# Mutating a minibinder against 5-carboxymethyl-2-hydroxymuconate isomerase

The target is 5-carboxymethyl-2-hydroxymuconate isomerase from Burkholderiaceae.

Target sequence: MRARRTGMPYDAGFPPSTGPGSMPHLVIELTENTRLTCSQEELLDEANAALLSSGQFQEPDIKSRCVTLSTYRQGTENVDRAFVHATLQILDGRDQAVRKELGQLVCNAISEMVRPGASAQSVQVSVNVVEMERATYSKQIVGG

Starting minibinder: MSEEERRRQREIEEEIRLLERRLARLARILEALARRGDPRGFAKVLGMFRRVFARYLEVLAMR

Co-folded model of the target and the binder:
């Protein structure tokens, strides 16, 4: 049995958290006039599936939620506009290319489920990927 | 055909296109999960695919 060169993780008492098993938290904020082709639950399911497909996360660790915005503004004109902004929080340690790809996966999943309005409503979709500091992150699983 | 009927038909065609894109994305996700050997993830996403496909067939019938 090869006892060395298992690649990662290689630290003795604290494995790197850059692979499977790392958290993500996804928050999708939608203006209430956003038109979806689906329910918000389906939107979350598809975003989670996209993140799962990245190979970066374990399925039970992917946590997502929607926040519907009843008070918002886009620009300085009072016209029928909508936006969806998502924040994907992940532990630090991934390089910029990986973070960009994760953001694009989420952005694409959301964009395929929003519907432009019949009356010139546009929908802007944006995703921000935010790193959380590993040294101060705490997680506990309670129960089974 | 009335303007209301034309609007309805355009909305149906748009819904069909959106559903087709969702199905294509879910199929790519299934392929990725199969390559990783993640059968629980695969089964979950397959359930999602089936529900979207059922909706797709329903909307096609409205055409």
């Amino acid at each position: 049995m090869r006892a060395r060169r298992t690649g990662m993780p290689y630290d003795a008492g604290f494995p790197p958290s850059t692979g499977p098993g790392s958290m993500p938290h996804l928050v999708i904020e939608l203006t209430e006039n956003t038109r979806l082709t689906c329910s918000q639950e389906e939107l979350l399911d598809e975003a989670n599936a996209a993140l799962l497909s990245s190979g970066q996360f374990q399925e039970p660790d992917i946590k997502s939620r929607c926040v519907t915005l009843s008070t918002y503004r886009q620009g300085t004109e009072n016209v029928d506009r909508a936006f969806v902004h998502a924040t994907l929080q992940i532990l630090d340690g991934r390089d910029q290319a990986v973070r960009k790809e994760l953001g694009q996966l989420v952005c694409n999943a959301i964009s395929e489920m929003v519907r432009p309005g019949a009356s010139a409503q546009s929908v802007q979709v944006s995703v921000n990927v935010v790193e959380m500091e590993r040294a101060t992150y705490s997680k506990q699983i309670v129960g089974g | 055909m009335s303007e209301e009927e034309r609007r309805r038909q355009r909305e149906i065609e748009e819904e069909i296109r959106l559903l087709e894109r969702r199905l294509a994305r879910l199929a790519r996700i299934l392929e990725a999960l199969a390559r990783r050997g993640d059968p629980r993830g695969f089964a979950k996403v397959l359930g999602m695919f089936r529900r979207v496909f059922a909706r797709y067939l329903e909307v096609l019938a409205m055409r």

All structures and outcomes here are computed predictions, and none has been tested by experiment.

Design 1. G41M, in the binder's second helix, is predicted to be harmful relative to the starting design, which serves as the baseline. G41 only grazes target L52, and with methionine there the binder can no longer be placed reliably on the target. A long side chain may not fit where glycine sits, and the baseline is unchanged.

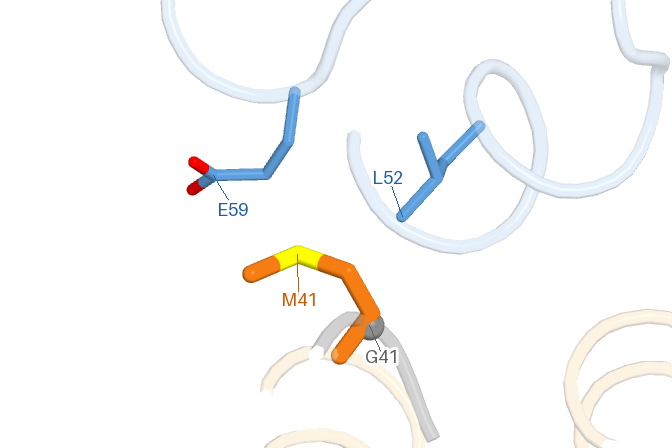
G41M with target L52 and E59, showing the old side chain in gray, the new one in orange and target residues in blue. Throughout, dashed lines are the polar contacts of just the one model drawn; a bond that most other predictions lack is treated as absent in the text.

Design 2. L33N, in the first helix, is far inferior by the score. Binder L33 rests against target L52, whereas the asparagine variant has no dependable binding arrangement. A polar amide is probably a poor substitute in a hydrophobic contact between two leucines, so L33 stays.

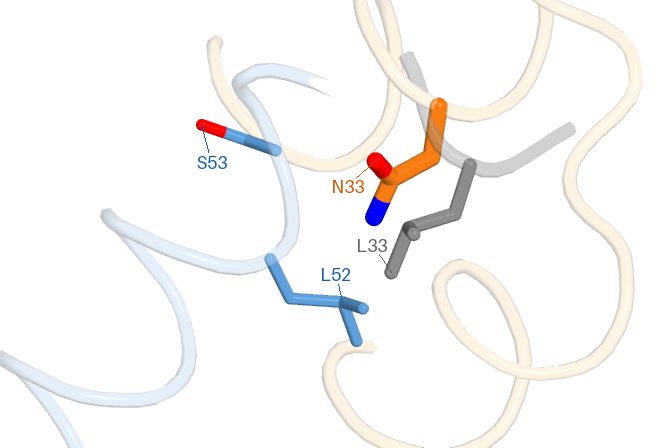
L33N with target L52 and S53.

Design 3. E14Q/R21K/R55E is predicted to be harmless, about level with the baseline. In the first helix, Q14 gives up the faint contact of E14 with target R115 and P116, while K21 lies more fully against target E112 than R21 does. Position 55, in the second helix, has no lasting partner either way, and binder L18 loses its contact with target T37. Small effects may cancel, and none of these mutations is carried forward.

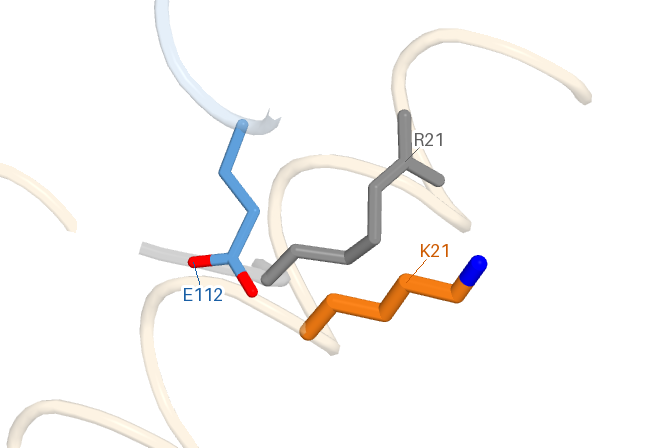
R21K with target E112.

Design 4. E14I, in the first helix, is predicted to be helpful. E14 brushes target loop residues R115 and P116, and isoleucine brushes only P116. Elsewhere, binder E11 gains a salt bridge with target R115, and binder M48 loses contact with target E46. A nonpolar side chain may suit the proline ring while leaving R115 free to pair with E11. This design becomes the baseline.

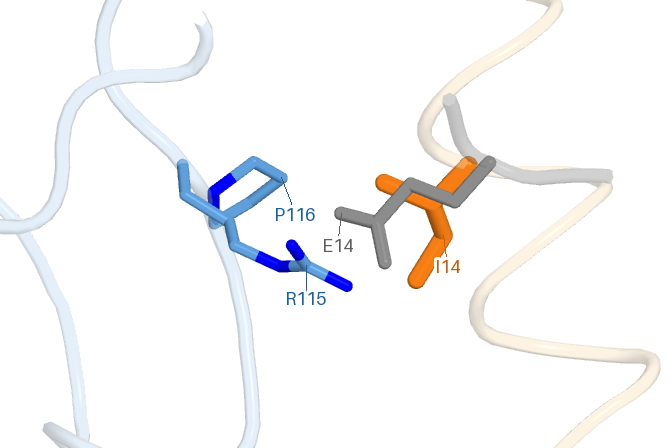
E14I with target R115 and P116.

Design 5. R36M, at the end of the first helix, is superior by the score. Arginine hydrogen-bonds to the backbone of target S53 and S54 and leans on G55. Methionine gives up those bonds and lies against S53 and G55. Close packing by a flexible, uncharged chain seems to be worth more here than hydrogen bonds for which water can compete. R36M joins E14I in the baseline.

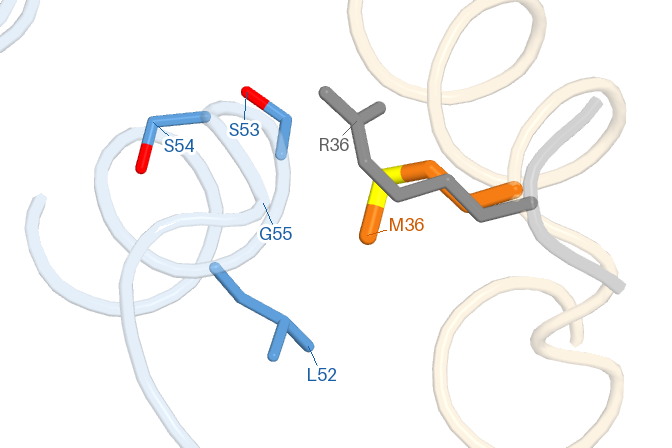
R36M with target L52, S53, S54 and G55.

Design 6. With I29L, in the first helix, the design is inferior by the score. Both residues cover A49, A50 and S53 on a target helix, so the contacts alone do not explain the difference. Isoleucine branches closer to the backbone and may match this patch of small side chains more exactly. The baseline keeps I29.

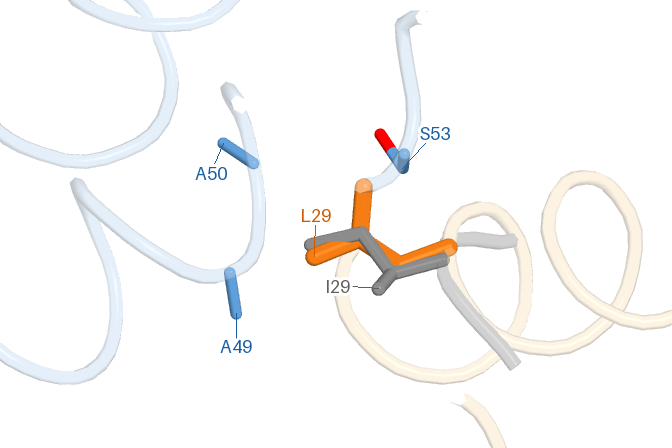
I29L with target A49, A50 and S53.

Design 7. L33V is predicted to be harmful. Leucine meets target L52, but valine meets S53 instead. Valine is hydrophobic too, yet apparently too short to reach the same partner. Together with L33N, this suggests that the position needs both length and nonpolar character, and leucine is retained.

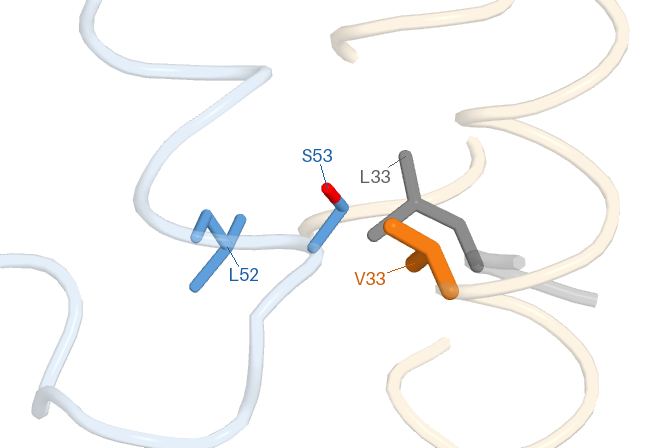
L33V with target L52 and S53.

Design 8. E11K, a charge reversal in the first helix, is inferior by the score. Glutamate forms a salt bridge with target R115, while lysine finds no stable partner. The likely cost is the lost ion pair, perhaps along with repulsion between two positive side chains. E11 remains.

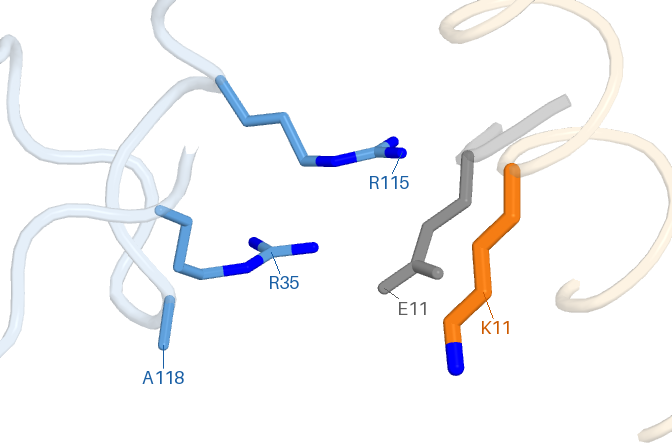
E11K with target R35, R115 and A118.

Design 9. L26K, in the first helix, is predicted to be very harmful. Leucine lies against target E46, and lysine forms a salt bridge with it. However, binder R22 loses its own bridge to E46, and binder E11 loses its bridge to target R115 and touches A118. Binder L18 shifts from target R115 to P116, and binder M48 regains target E46. Lysine may compete with R22 and unsettle the helix, so a new salt bridge should be weighed against what it displaces. The mutation is dropped.

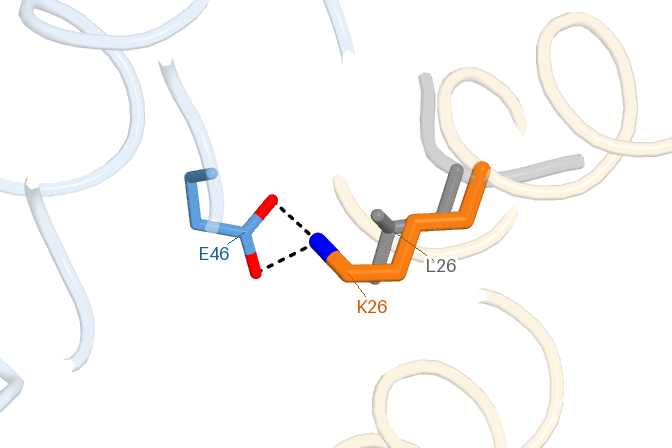
L26K with target E46.

Design 10. R25K, also in the first helix, is far inferior to the baseline by the score. Arginine bridges to both target E46 and E112 and lies along N108, A109 and E112. Lysine keeps only the interactions with E112. Binder K44 gains a bridge to target E59 and binder M48 touches E46, but these do not compensate. Arginine's longer reach and broad guanidinium group probably let it span two target helices, and R25 is kept.

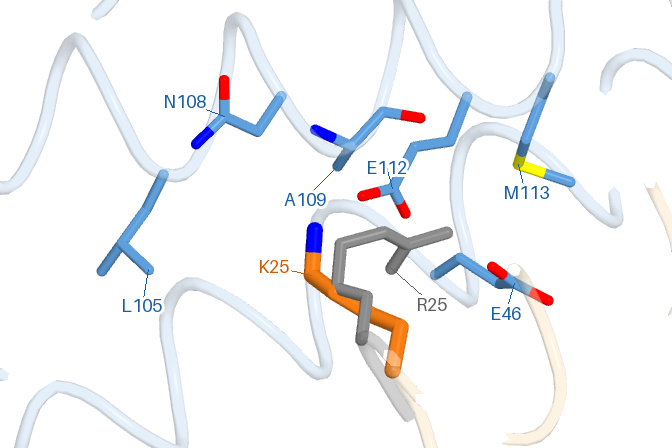
R25K with target E46, L105, N108, A109, E112 and M113.

Design 11. I29F is predicted to be strongly harmful. Phenylalanine covers the same target residues as isoleucine: A49, A50 and S53. Farther away, binder E11 loses its bridge to target R115, while binder L18, K44 and M48 gain contacts with target P116, E59 and E46, respectively. The bulky ring may force the whole binder to sit differently. Isoleucine stays.

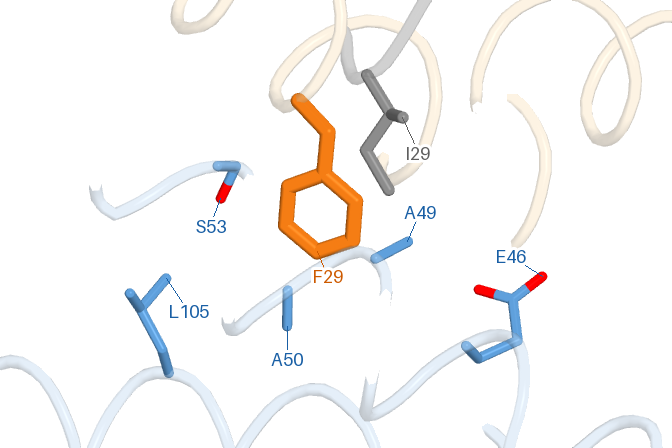
I29F with target E46, A49, A50, S53 and L105.

Design 12. By the score, R21Y in the first helix is far inferior. Both side chains lie against target E112, and the only other change is that binder M48 touches target E46, so the contacts hardly account for so large a drop. A flexible, positive side chain may suit the acidic neighbor better than a rigid, neutral ring. The baseline stands.

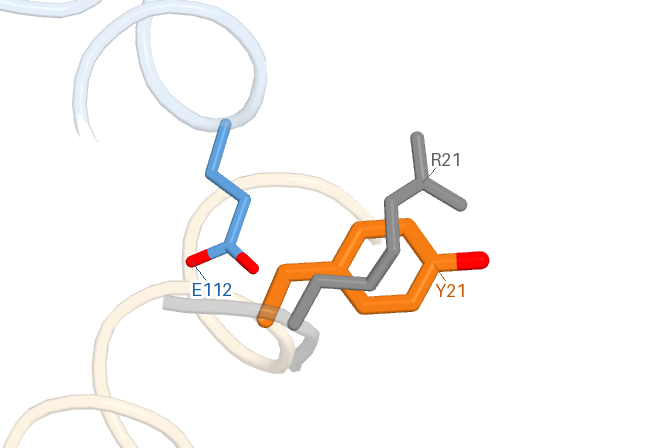
R21Y with target E112.

Design 13. R17E/R21K/G41S is predicted to be helpful. Position 17, in the first helix, has no persistent target contact before or after, and K21 rests on target E112 as arginine does. In the second helix, S41 lightly touches target E59 as well as L52. Binder A32 also comes to rest against target S53. Serine may be small enough to fit where methionine is unfavorable, but no one mutation can take the credit. All three enter the baseline.

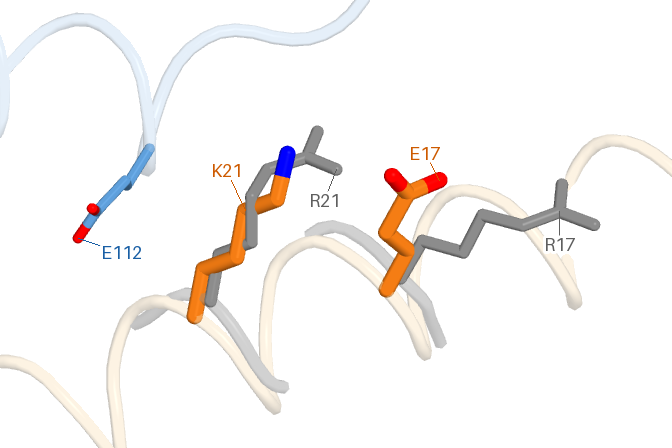
R21K and R17E with target E112.

Design 14. R22I/R25V/L26N is far inferior by the score. In the baseline, R22 bridges to target E46 and touches E112 and M113, R25 bridges to target E112 and touches A109, and L26 lies against E46. The variant has no reliable placement, so its contacts cannot be read. Removing two positive charges and a leucine probably strips the first helix of its central anchors, though the share of each is unknown. The set is discarded.

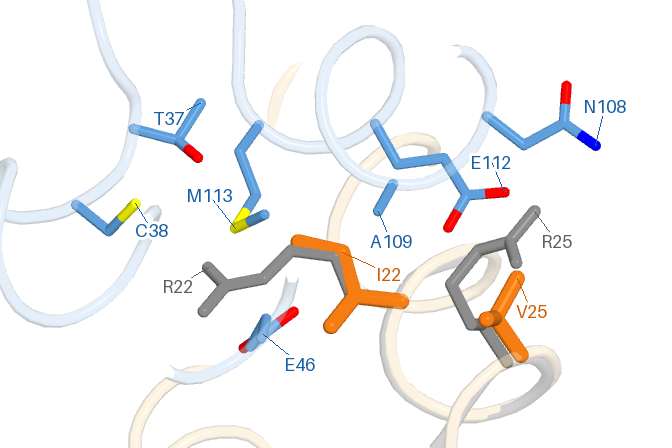
R22I and R25V, laid onto the earlier design's pose, with target T37, C38, E46, N108, A109, E112 and M113.

Design 15. V52Y, in the second helix, is predicted to be severely harmful. Valine makes only glancing contact with target E46, and with tyrosine the binder's position becomes uncertain. The ring may crowd the target or disturb the packing between the binder's helices, since a light contact need not mean spare room. V52 is retained.

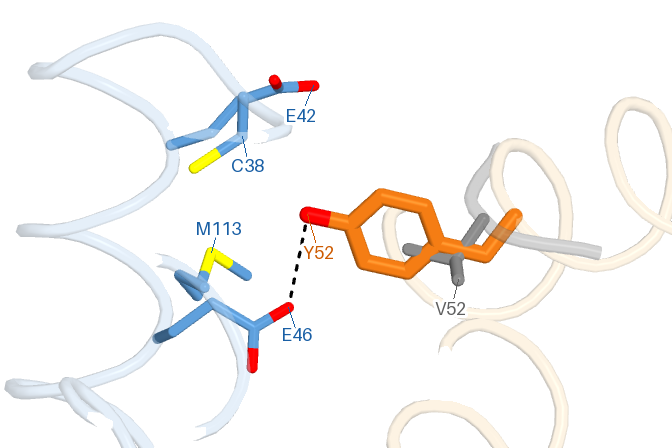
V52Y with target C38, E42, E46 and M113.

Design 16. With E11K/I29V/M36V, the design is far inferior by the score. In the baseline, E11 bridges to target R35 and R115 and makes a backbone hydrogen bond with R115. Binder I29 covers target A49, A50 and S53, and binder M36 rests on target G55. The variant yields no trustworthy complex. E11K is already unfavorable alone in an earlier baseline, and the shorter valines may weaken packing further, but neither is tested separately. None is kept.

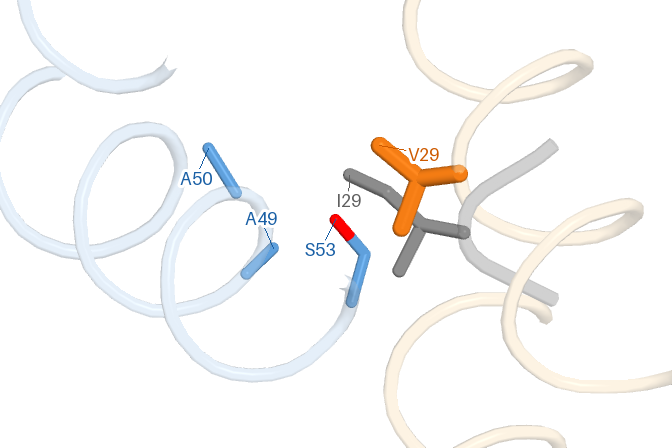
I29V with target A49, A50 and S53.

The best overall is design 13, which carries E14I/R17E/R21K/R36M/G41S. It is far superior to the start by the score, and its interface is predicted with confidence.

Final sequence: MSEEERRRQREIEIEIELLEKRLARLARILEALARMGDPRSFAKVLGMFRRVFARYLEVLAMR

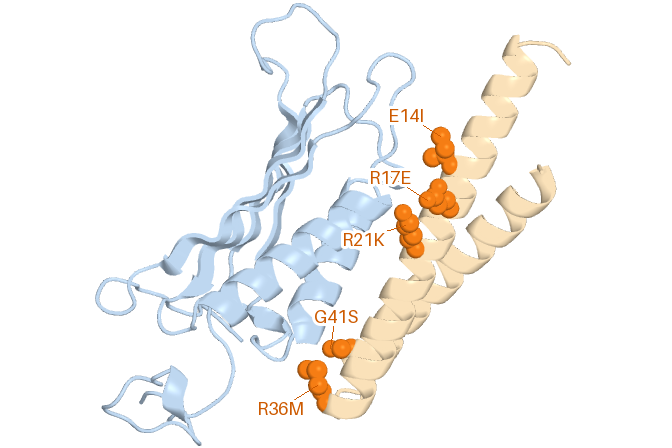
The whole final complex, with the target in pale blue, the binder in pale orange and side chains that differ from the start as orange spheres.

The predictions favor a binder whose first helix carries most of the interface. At its center, they favor arginines at 22 and 25 facing target E46 and E112, leucine at 26, and lysine or arginine at 21. Toward the target's R115 and P116 loop, they favor glutamate at 11 and isoleucine at 14, with binder E15 and L18 also contacting R115 in the final model.

Along target A49 to G55, the preference is for nonpolar side chains of particular shape: isoleucine at 29, leucine at 33 and methionine at 36. The second helix adds modelled support, with K44 paired to target E59 and M48 against target D45 and A49. The predictions disfavor bulky residues at binder positions 41 and 52, a positive charge at 11 or 26, aromatic rings at 21 or 29, a short or polar residue at 33, and even the conservative swaps R25K and I29L.